# Editing an antibody Fv against a phosphotyrosine protein phosphatase I domain-containing protein

The target is a phosphotyrosine protein phosphatase I domain-containing protein from Cyanophyceae.

Target sequence: MKNVMFVCQESTYSKMAEAWMHKLSDKQIHVSSSYLGMSQINAHCVSVMDEVDLDIRNIDGQPLNNFNPKSFDTVIVLSNNKVELDDEWMLRRTFDEWSLPQADDESLDSFRQVRDAIRDRVELLLMLHAC

Starting heavy (HC) and light (LC) chains, each numbered sequentially: VH: EVQLQQSGAELARPGASVKLSCKASGYTSTLNVMQWVKQRPGQGLEWIGAIIFINGRARYIQNFKGKATLTADKSSSTAYMQLSSLASEDSAVYYCARKDADPEENNTTYWGQGTSVTVSS VL: DIVMTQSPASLSMAIGEKVTIRCITSTDVWSYVNWYQQKPGEPPKLLISEDGIRAPGVPSRFSSSGYGTDFVFTIENMLSEDVADYYCLQKDRFPLTFGGGTKLEIK

Computed backbone of the complex, before any changes:
């Protein structure tokens, strides 16, 4: 696992995953963030990531179509709904979809749950790669 | 070059606990995961669990939850496994193993020499 | 947990013959199967990782194929030094699980 693409519907969850991947791998994995829909950053997500000293404001998320699929060996979709990508993305060496807890805009704790779920998933991916 | 040095053989009574160690040398990456494996005499390999050094979080197979506790000391590059409430079925050789994690290459796995644990009645 | 059904449990082969060992997984593990060799009194040694990739220094007579649930490990032209126990391991998800092992002997 050398080049990882995180894909979400809106840009925030993929940026959270990138920040965790950089922290937990000590920046030894090349990571990119992408989105399929509109680029939106959720202020609650920024706030809960700040609580763990991870600043996602400077992560450069881009539309998935801006990337060459052949540059990535690992593709992870962060969505609670099934997402259909072009075959070249789904045929990467590793392709997976992660289900995440549902967030509630009126509950900051629901965003902490999403933050920690992403952390746990990234940690598992790194541990399995190291096995 | 990575080397794994495991602690010496243990002789224990039923109901006691032992703490095994596995020290890594020649490897300084923070993406470090240590696995633990059990092998009873004349039997196959059993995966116990793995621990990541960066935050000390561990995963276990169900049979070892409550039996084994994995910890790690990042500063000394040493992983530990404590086995509690020892019984005769815990008599085995215990191995630690660690992948040489160069993200640019397909790496090999290094194994410790094994630690023999004998539980005598 | 994923059950790894490894066969045969033991195998006697002559020098120069082809060795075939199989692992069947209880669920799809894509390509995430490792193969280990263990000689008497020694720790296990990784031979092959996911996608059939040989570990450094492992001879080309060792190979693996398979995807999903059916995996085959092969030794072309068996040598006396290949007498060992062999294990598959899935690493698609925690907990990792070993196959039951195959004892390989010279006929």
């Amino acid at each position: 696992m050398k080049n990882v693409m995180f894909v979400c519907q809106e840009s925030t969850y993929s940026k959270m995953a990138e920040a965790w991947m950089h922290k937990l791998s000590d920046k030894q994995i090349h990571v990119s963030s992408s989105y399929l829909g509109m680029s939106q950053i959720n202020a609650h997500c920024v706030s809960v990531m700040d609580e763990v000293d991870l600043d996602i404001r400077n992560i450069d998320g881009q539309p998935l179509n801006n990337f060459n699929p052949k540059s990535f060996d690992t593709v992870i979709v962060l969505s609670n709904n099934k997402v259909e990508l072009d075959d070249e993305w789904m045929l990467r060496r590793t392709f997976d979809e992660w289900s995440l807890p549902q967030a509630d805009d009126e509950s900051l704790d629901s965003f902490r749950q999403v933050r920690d779920a992403i952390r746990d998933r990234v940690e598992l991916l790194l541990m399995l790669h190291a096995c | 070059e990575v080397q794994l040095q495991q602690s010496g053989a243990e002789l224990a009574r039923p109901g006691a606990s032992v703490k095994l160690s596995c020290k890594a040398s020649g490897y300084t990456s923070t993406l470090n995961v240590m696995q633990w494996v059990k092998q009873r005499p004349g039997q196959g390999l059993e995966w116990i669990g793995a621990i990541i050094f960066i935050n000390g979080r561990a995963r276990y197979i169900q049979n070892f939850k409550g039996k084994a506790t994995l910890t790690a000391d990042k500063s000394s590059s040493t992983a530990y496994m404590q086995l509690s409430s020892l019984a005769s079925e815990d008599s085995a050789v215990y191995y630690c193993a660690r992948k040489d994690a160069d993200p640019e290459e397909n790496n090999t796995t290094y194994w410790g020499q094994g630690t023999s644990v004998t539980v005598s009645s | 947990d994923i059950v790894m059904t490894q066969s045969p449990a033991s195998l006697s082969m002559a020098i120069g013959e082809k060795v075939t060992i199989r692992c069947i997984t209880s669920t799809d593990v894509w390509s995430y199967v490792n193969w280990y060799q263990q000689k008497p009194g020694e720790p296990p040694k990784l031979l092959i990782s996911e996608d059939g990739i040989r570990a450094p220094g492992v001879p080309s007579r060792f190979s693996s194929s398979g995807y999903g649930t059916d995996f085959v490990f092969t030794i072309e032209n068996m040598l006396s030094e290949d007498v060992a126990d062999y294990y598959c391991l899935q690493k698609d998800r925690f907990p990792l699980t070993f196959g039951g092992g195959t004892k390989l002997e010279i006929k």

Every structure here, and every gain, loss or neutral result, is computed rather than measured.

## LC p.Phe94Leu

What happens when leucine replaces LC Phe94, which lies against target Leu124, Met127, Leu128 and Cys131?

The edit is predicted to stabilize the complex and is kept. Leucine retains all but the Cys131 contact, while HC gains contacts with target Leu24, Leu126 and Met127. A smaller hydrophobic side chain may let the Fv settle closer.

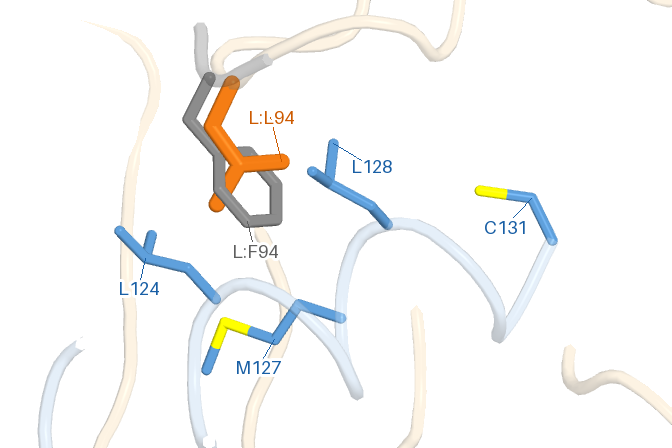
LC p.Phe94Leu, with the old side chain gray, the new one orange, and target Leu124, Met127, Leu128 and Cys131 blue. Dashes in these pictures mark polar contacts in a single prediction; the text follows the consensus of the predictions, so the two can differ.

## HC p.Ala101Glu, HC p.Asn106Lys, LC p.Asp92Asn

Do these charge changes matter, when HC Ala101 only grazes target Gln28, LC Asp92 grazes target Leu128, and HC Asn106 has no lasting partner?

By the model, this candidate is more likely to bind, so all three carry forward. The new residues remain peripheral, and their contacts do not explain the gain. Elsewhere, LC Asp51 gains a salt bridge to target Arg93.

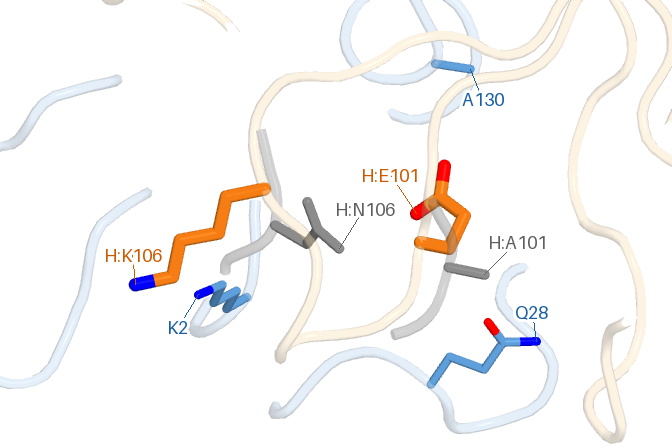
HC p.Ala101Glu and p.Asn106Lys with target Lys2, Gln28 and Ala130.

## HC p.Arg57Tyr

How does tyrosine compare with HC Arg57, which forms salt bridges with target Asp120 and Glu123 but sits near target Arg119?

It is predicted to destabilize the complex, so arginine stays. Tyrosine rests against target Glu123 and Met127 without either bridge. Pairing with the two acids probably outweighs repulsion from the neighboring positive charge.

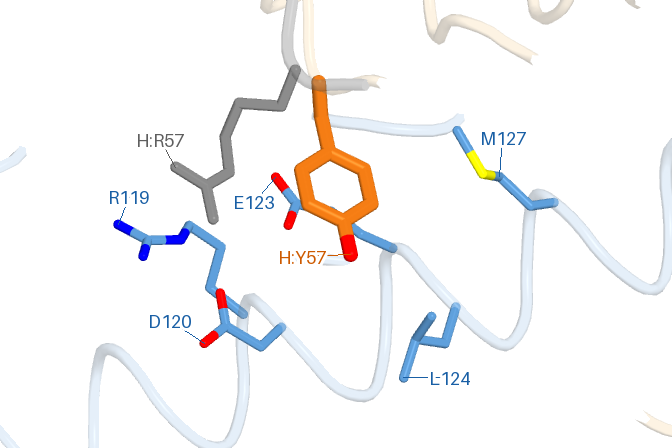
HC p.Arg57Tyr with target Arg119, Asp120, Glu123 and Met127.

## HC p.Phe53Pro, LC p.Trp30Ser, LC p.Leu96Val

What follows from shortening LC Leu96, which meets target Cys131, and replacing HC Phe53 and LC Trp30, which lack lasting contacts?

The candidate is predicted to stabilize the complex and becomes the best design so far. LC Val96 still meets target Cys131, now joined by HC Gln35 and a backbone hydrogen bond from LC Asn34. The target's last residue may fit better, though no single edit can be credited.

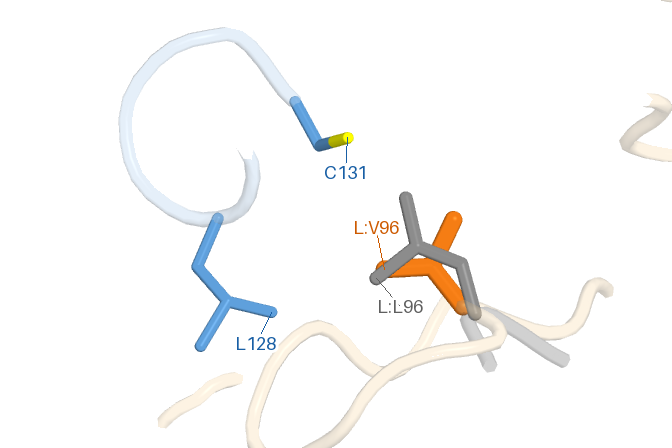
LC p.Leu96Val with target Leu128 and Cys131.

## HC p.Leu31Asn, HC p.Pro103Glu, LC p.Ser31Asp

HC Leu31 leans on target Asp26, HC Pro103 brushes target Lys2, and LC Ser31 has no regular partner. How do more polar replacements fare?

Binding is more likely, by the model, and all three are kept. HC Asn31 only skims target Asp26 and HC Glu103 makes no lasting contact, but LC Asp31 forms a salt bridge with target Arg93. That pairing may contribute, as may a new hydrogen bond between HC Asn32 and target Gln28.

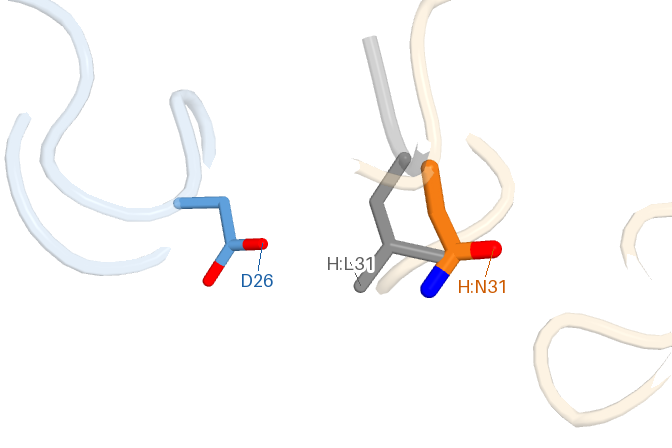
HC p.Leu31Asn with target Asp26.

## HC p.Asn107Ser, LC p.Asp31Gly, LC p.Glu50Leu

LC Asp31 pairs with target Arg93, LC Glu50 grazes it, and HC Asn107 grazes target His129. What does replacing all three do?

The set is predicted to destabilize the complex and is dropped. LC Leu50 lies against target Arg93, while LC Gly31 and HC Ser107 lose contact. Removing acids near the arginine is a plausible cost, although hydrogen bonds to target Gln28 and Thr94 also disappear.

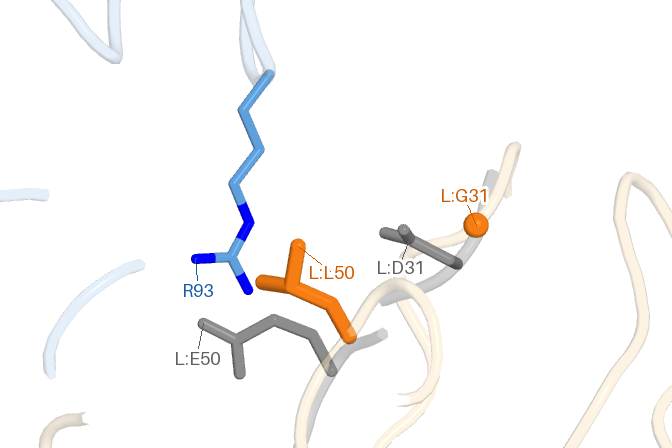
LC p.Glu50Leu and p.Asp31Gly with target Arg93.

## HC p.Thr30Ala, HC p.Ile54Leu, HC p.Ala58Val

HC Ile54 touches target Lys23, Leu24 and Asp26, HC Ala58 skims target Met127, and HC Thr30 now lacks a partner. How do these modest swaps fare?

The model makes this candidate less likely to bind, and it is set aside. Contacts at HC positions 30 and 58 are unchanged, but HC Leu54 loses target Asp26 and HC Asn55 loses target Leu24. Isoleucine's branching may suit this patch better.

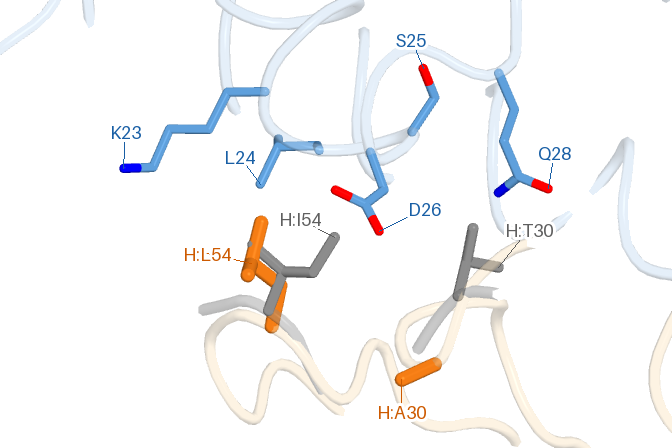
HC p.Ile54Leu and p.Thr30Ala with target Lys23, Leu24, Asp26 and Gln28.

## HC p.Thr30Val, HC p.Lys99Val, LC p.Tyr32Phe

HC Lys99 hydrogen-bonds to the target's His129 backbone and touches its Ala130, LC Tyr32 hydrogen-bonds to target Thr94, and HC Thr30 is unengaged. What if all become nonpolar?

Together they are predicted to destabilize the complex, and none is kept. HC Val30 meets target Gln28 and HC Val99 retains target Ala130, but both hydrogen bonds vanish. The added packing apparently cannot replace the lost polar contacts.

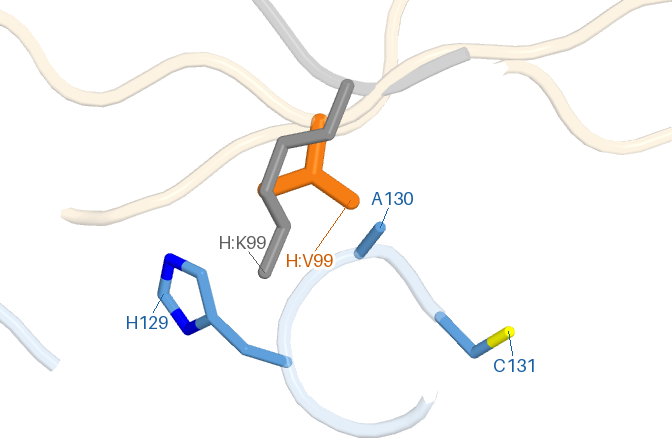
HC p.Lys99Val with target His129, Ala130 and Cys131.

## HC p.Glu103Pro, HC p.Asn107Asp, LC p.Leu94Phe

LC Leu94 touches target Leu124, Met127 and Leu128, HC Asn107 brushes target His129, and HC Glu103 is free. What comes of two reversions and a new aspartate?

Predicted stability is about the same, so the best design so far stands. LC Phe94 keeps only target Leu124, HC Pro103 stays free, and HC Asp107 forms a salt bridge with target Lys2. New polar contacts may offset the reduced packing.

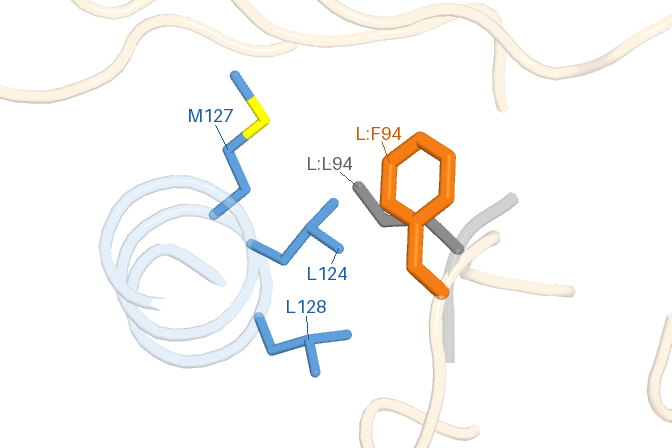
LC p.Leu94Phe with target Leu124, Met127 and Leu128.

## HC p.Asn31Tyr, HC p.Gln35Leu, HC p.Ile52Val

What is the effect of reshaping HC Asn31, just reaching target Asp26, HC Gln35, against target Cys131, and HC Ile52, against target Glu123 and Met127?

By the model, the candidate is about as likely to bind, and it is not adopted. HC Tyr31 rests on target Asp26, HC Leu35 adds target Ala130, and HC Val52 adds target Leu24. These positions seem tolerant, but the extra contacts bring no predicted gain.

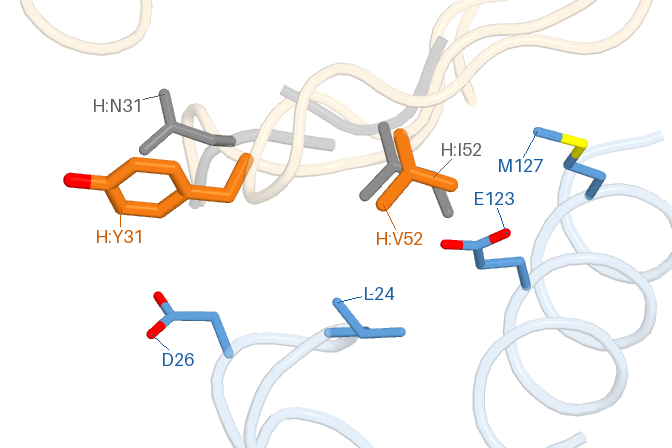
HC p.Ile52Val and p.Asn31Tyr with target Leu24, Asp26, Glu123 and Met127.

## LC p.Asn34Ser

How does serine fare in place of LC Asn34, which hydrogen-bonds to the backbone of target Cys131?

This edit is predicted to destabilize the complex, so asparagine remains. Serine makes no lasting contact, probably because it is too short to reach, and LC Asp51 also loses its packing against target Arg93.

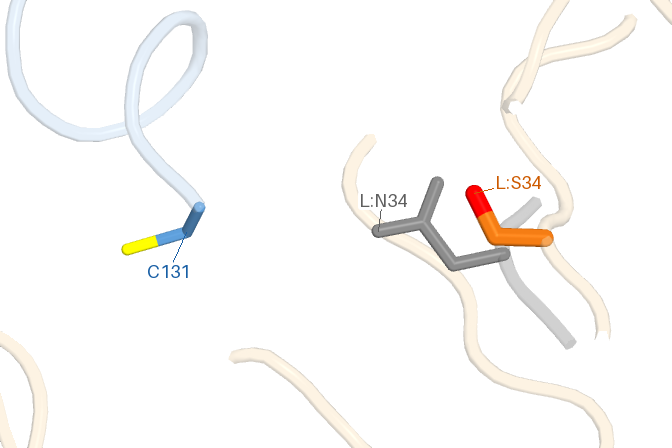
LC p.Asn34Ser with target Cys131.

## HC p.Arg57Gly, LC p.Asp31Gly, LC p.Asp51Asn

HC Arg57 pairs with target Asp120 and Glu123, while LC Asp31 and Asp51 engage target Arg93. What if all three become neutral?

Binding becomes less likely, by the model, and the edits are discarded. HC Gly57 only skims the target, LC Gly31 loses contact, and LC Asn51 hydrogen-bonds to the backbone of target Arg93. The missing salt bridges are the likely cause.

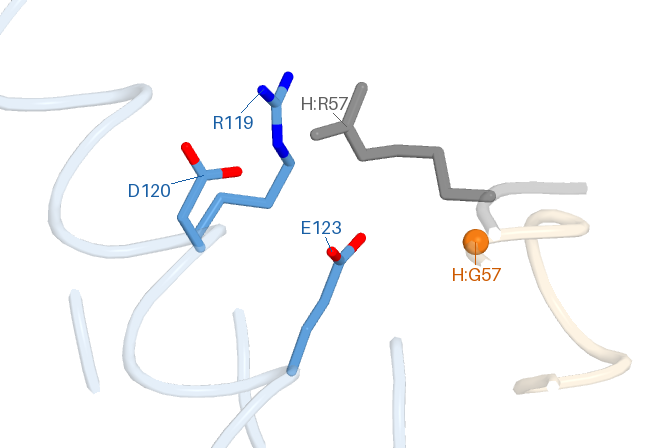
HC p.Arg57Gly with target Arg119, Asp120 and Glu123.

## HC p.Asn31Ser, LC p.Tyr32Phe, LC p.Lys91Arg

HC Asn31 grazes target Asp26, LC Tyr32 hydrogen-bonds to target Thr94, and LC Lys91 lies against target Cys131. How do related side chains compare?

Predicted stability is essentially unchanged, and the edits are not kept. The bond to target Thr94 goes, but HC Ser31 hydrogen-bonds to target Asp26 and LC Arg91 to the backbone of target Leu128. These exchanges may cancel out.

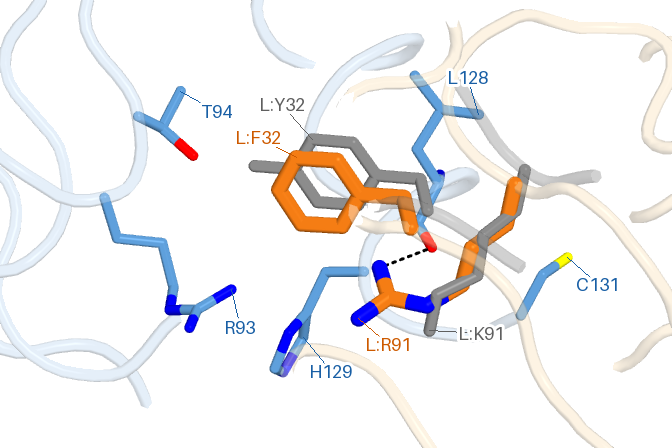
LC p.Lys91Arg and p.Tyr32Phe with target Arg93, Thr94, Leu128 and Cys131.

## HC p.Glu101Ala, LC p.Asn92Asp, LC p.Leu94Phe

HC Glu101 has no lasting partner, LC Asn92 brushes target Leu128, and LC Leu94 meets target Leu124, Met127 and Leu128. What happens when their starting residues return?

The candidate is far less likely to bind, by the model, and is rejected. It cannot be placed reliably on the target, so contacts offer no explanation. LC Phe94 is tolerated in an earlier combination, which suggests it is not solely responsible.

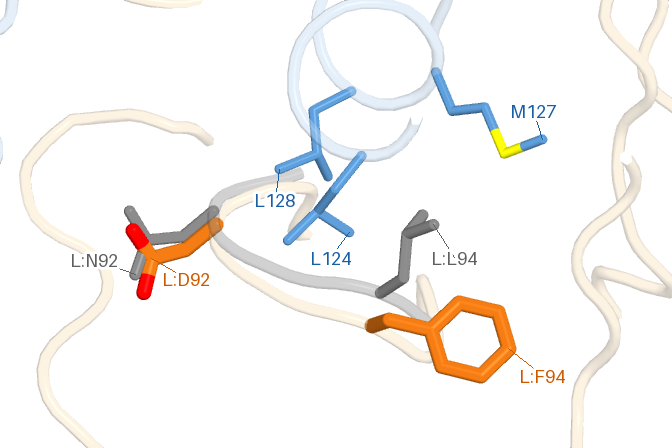
LC p.Leu94Phe and p.Asn92Asp, laid onto the earlier design's pose, with target Leu124, Met127 and Leu128.

## The resulting design and what the target wants

The overall best design emerges from the fifth candidate and is far more likely to bind than the start, by the model. Its HC carries p.Leu31Asn, p.Phe53Pro, p.Ala101Glu, p.Pro103Glu and p.Asn106Lys. Its LC carries p.Trp30Ser, p.Ser31Asp, p.Asp92Asn, p.Phe94Leu and p.Leu96Val.

Final sequence: VH: EVQLQQSGAELARPGASVKLSCKASGYTSTNNVMQWVKQRPGQGLEWIGAIIPINGRARYIQNFKGKATLTADKSSSTAYMQLSSLASEDSAVYYCARKDEDEEEKNTTYWGQGTSVTVSS VL: DIVMTQSPASLSMAIGEKVTIRCITSTDVSDYVNWYQQKPGEPPKLLISEDGIRAPGVPSRFSSSGYGTDFVFTIENMLSEDVADYYCLQKNRLPVTFGGGTKLEIK

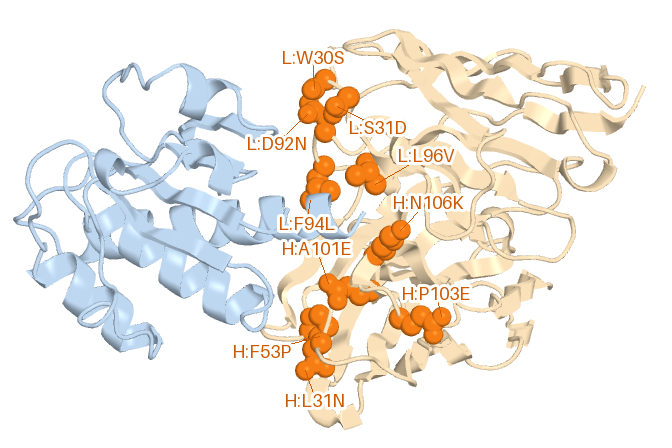
The final complex, with the target pale blue, the binder pale orange, and side chains that differ from the start as orange spheres.

The predictions favor aliphatic side chains along the target's last helix and terminus: leucine at LC 94, supported by HC Val33, HC Ile52 and LC Val96. Around this core, they favor arginine at HC 57 for target Asp120 and Glu123, and asparagine at LC 34 for the backbone of target Cys131.

Grouped edits give less certain support to LC Asp31 facing target Arg93, HC Ile54 against target Leu24, HC Lys99 reaching the target backbone, and the peripheral HC Glu101 and LC Asn92. The predictions argue against removing the salt bridges, shortening the side chains that bond to the target's terminal backbone, or trading these polar contacts for more hydrophobic packing.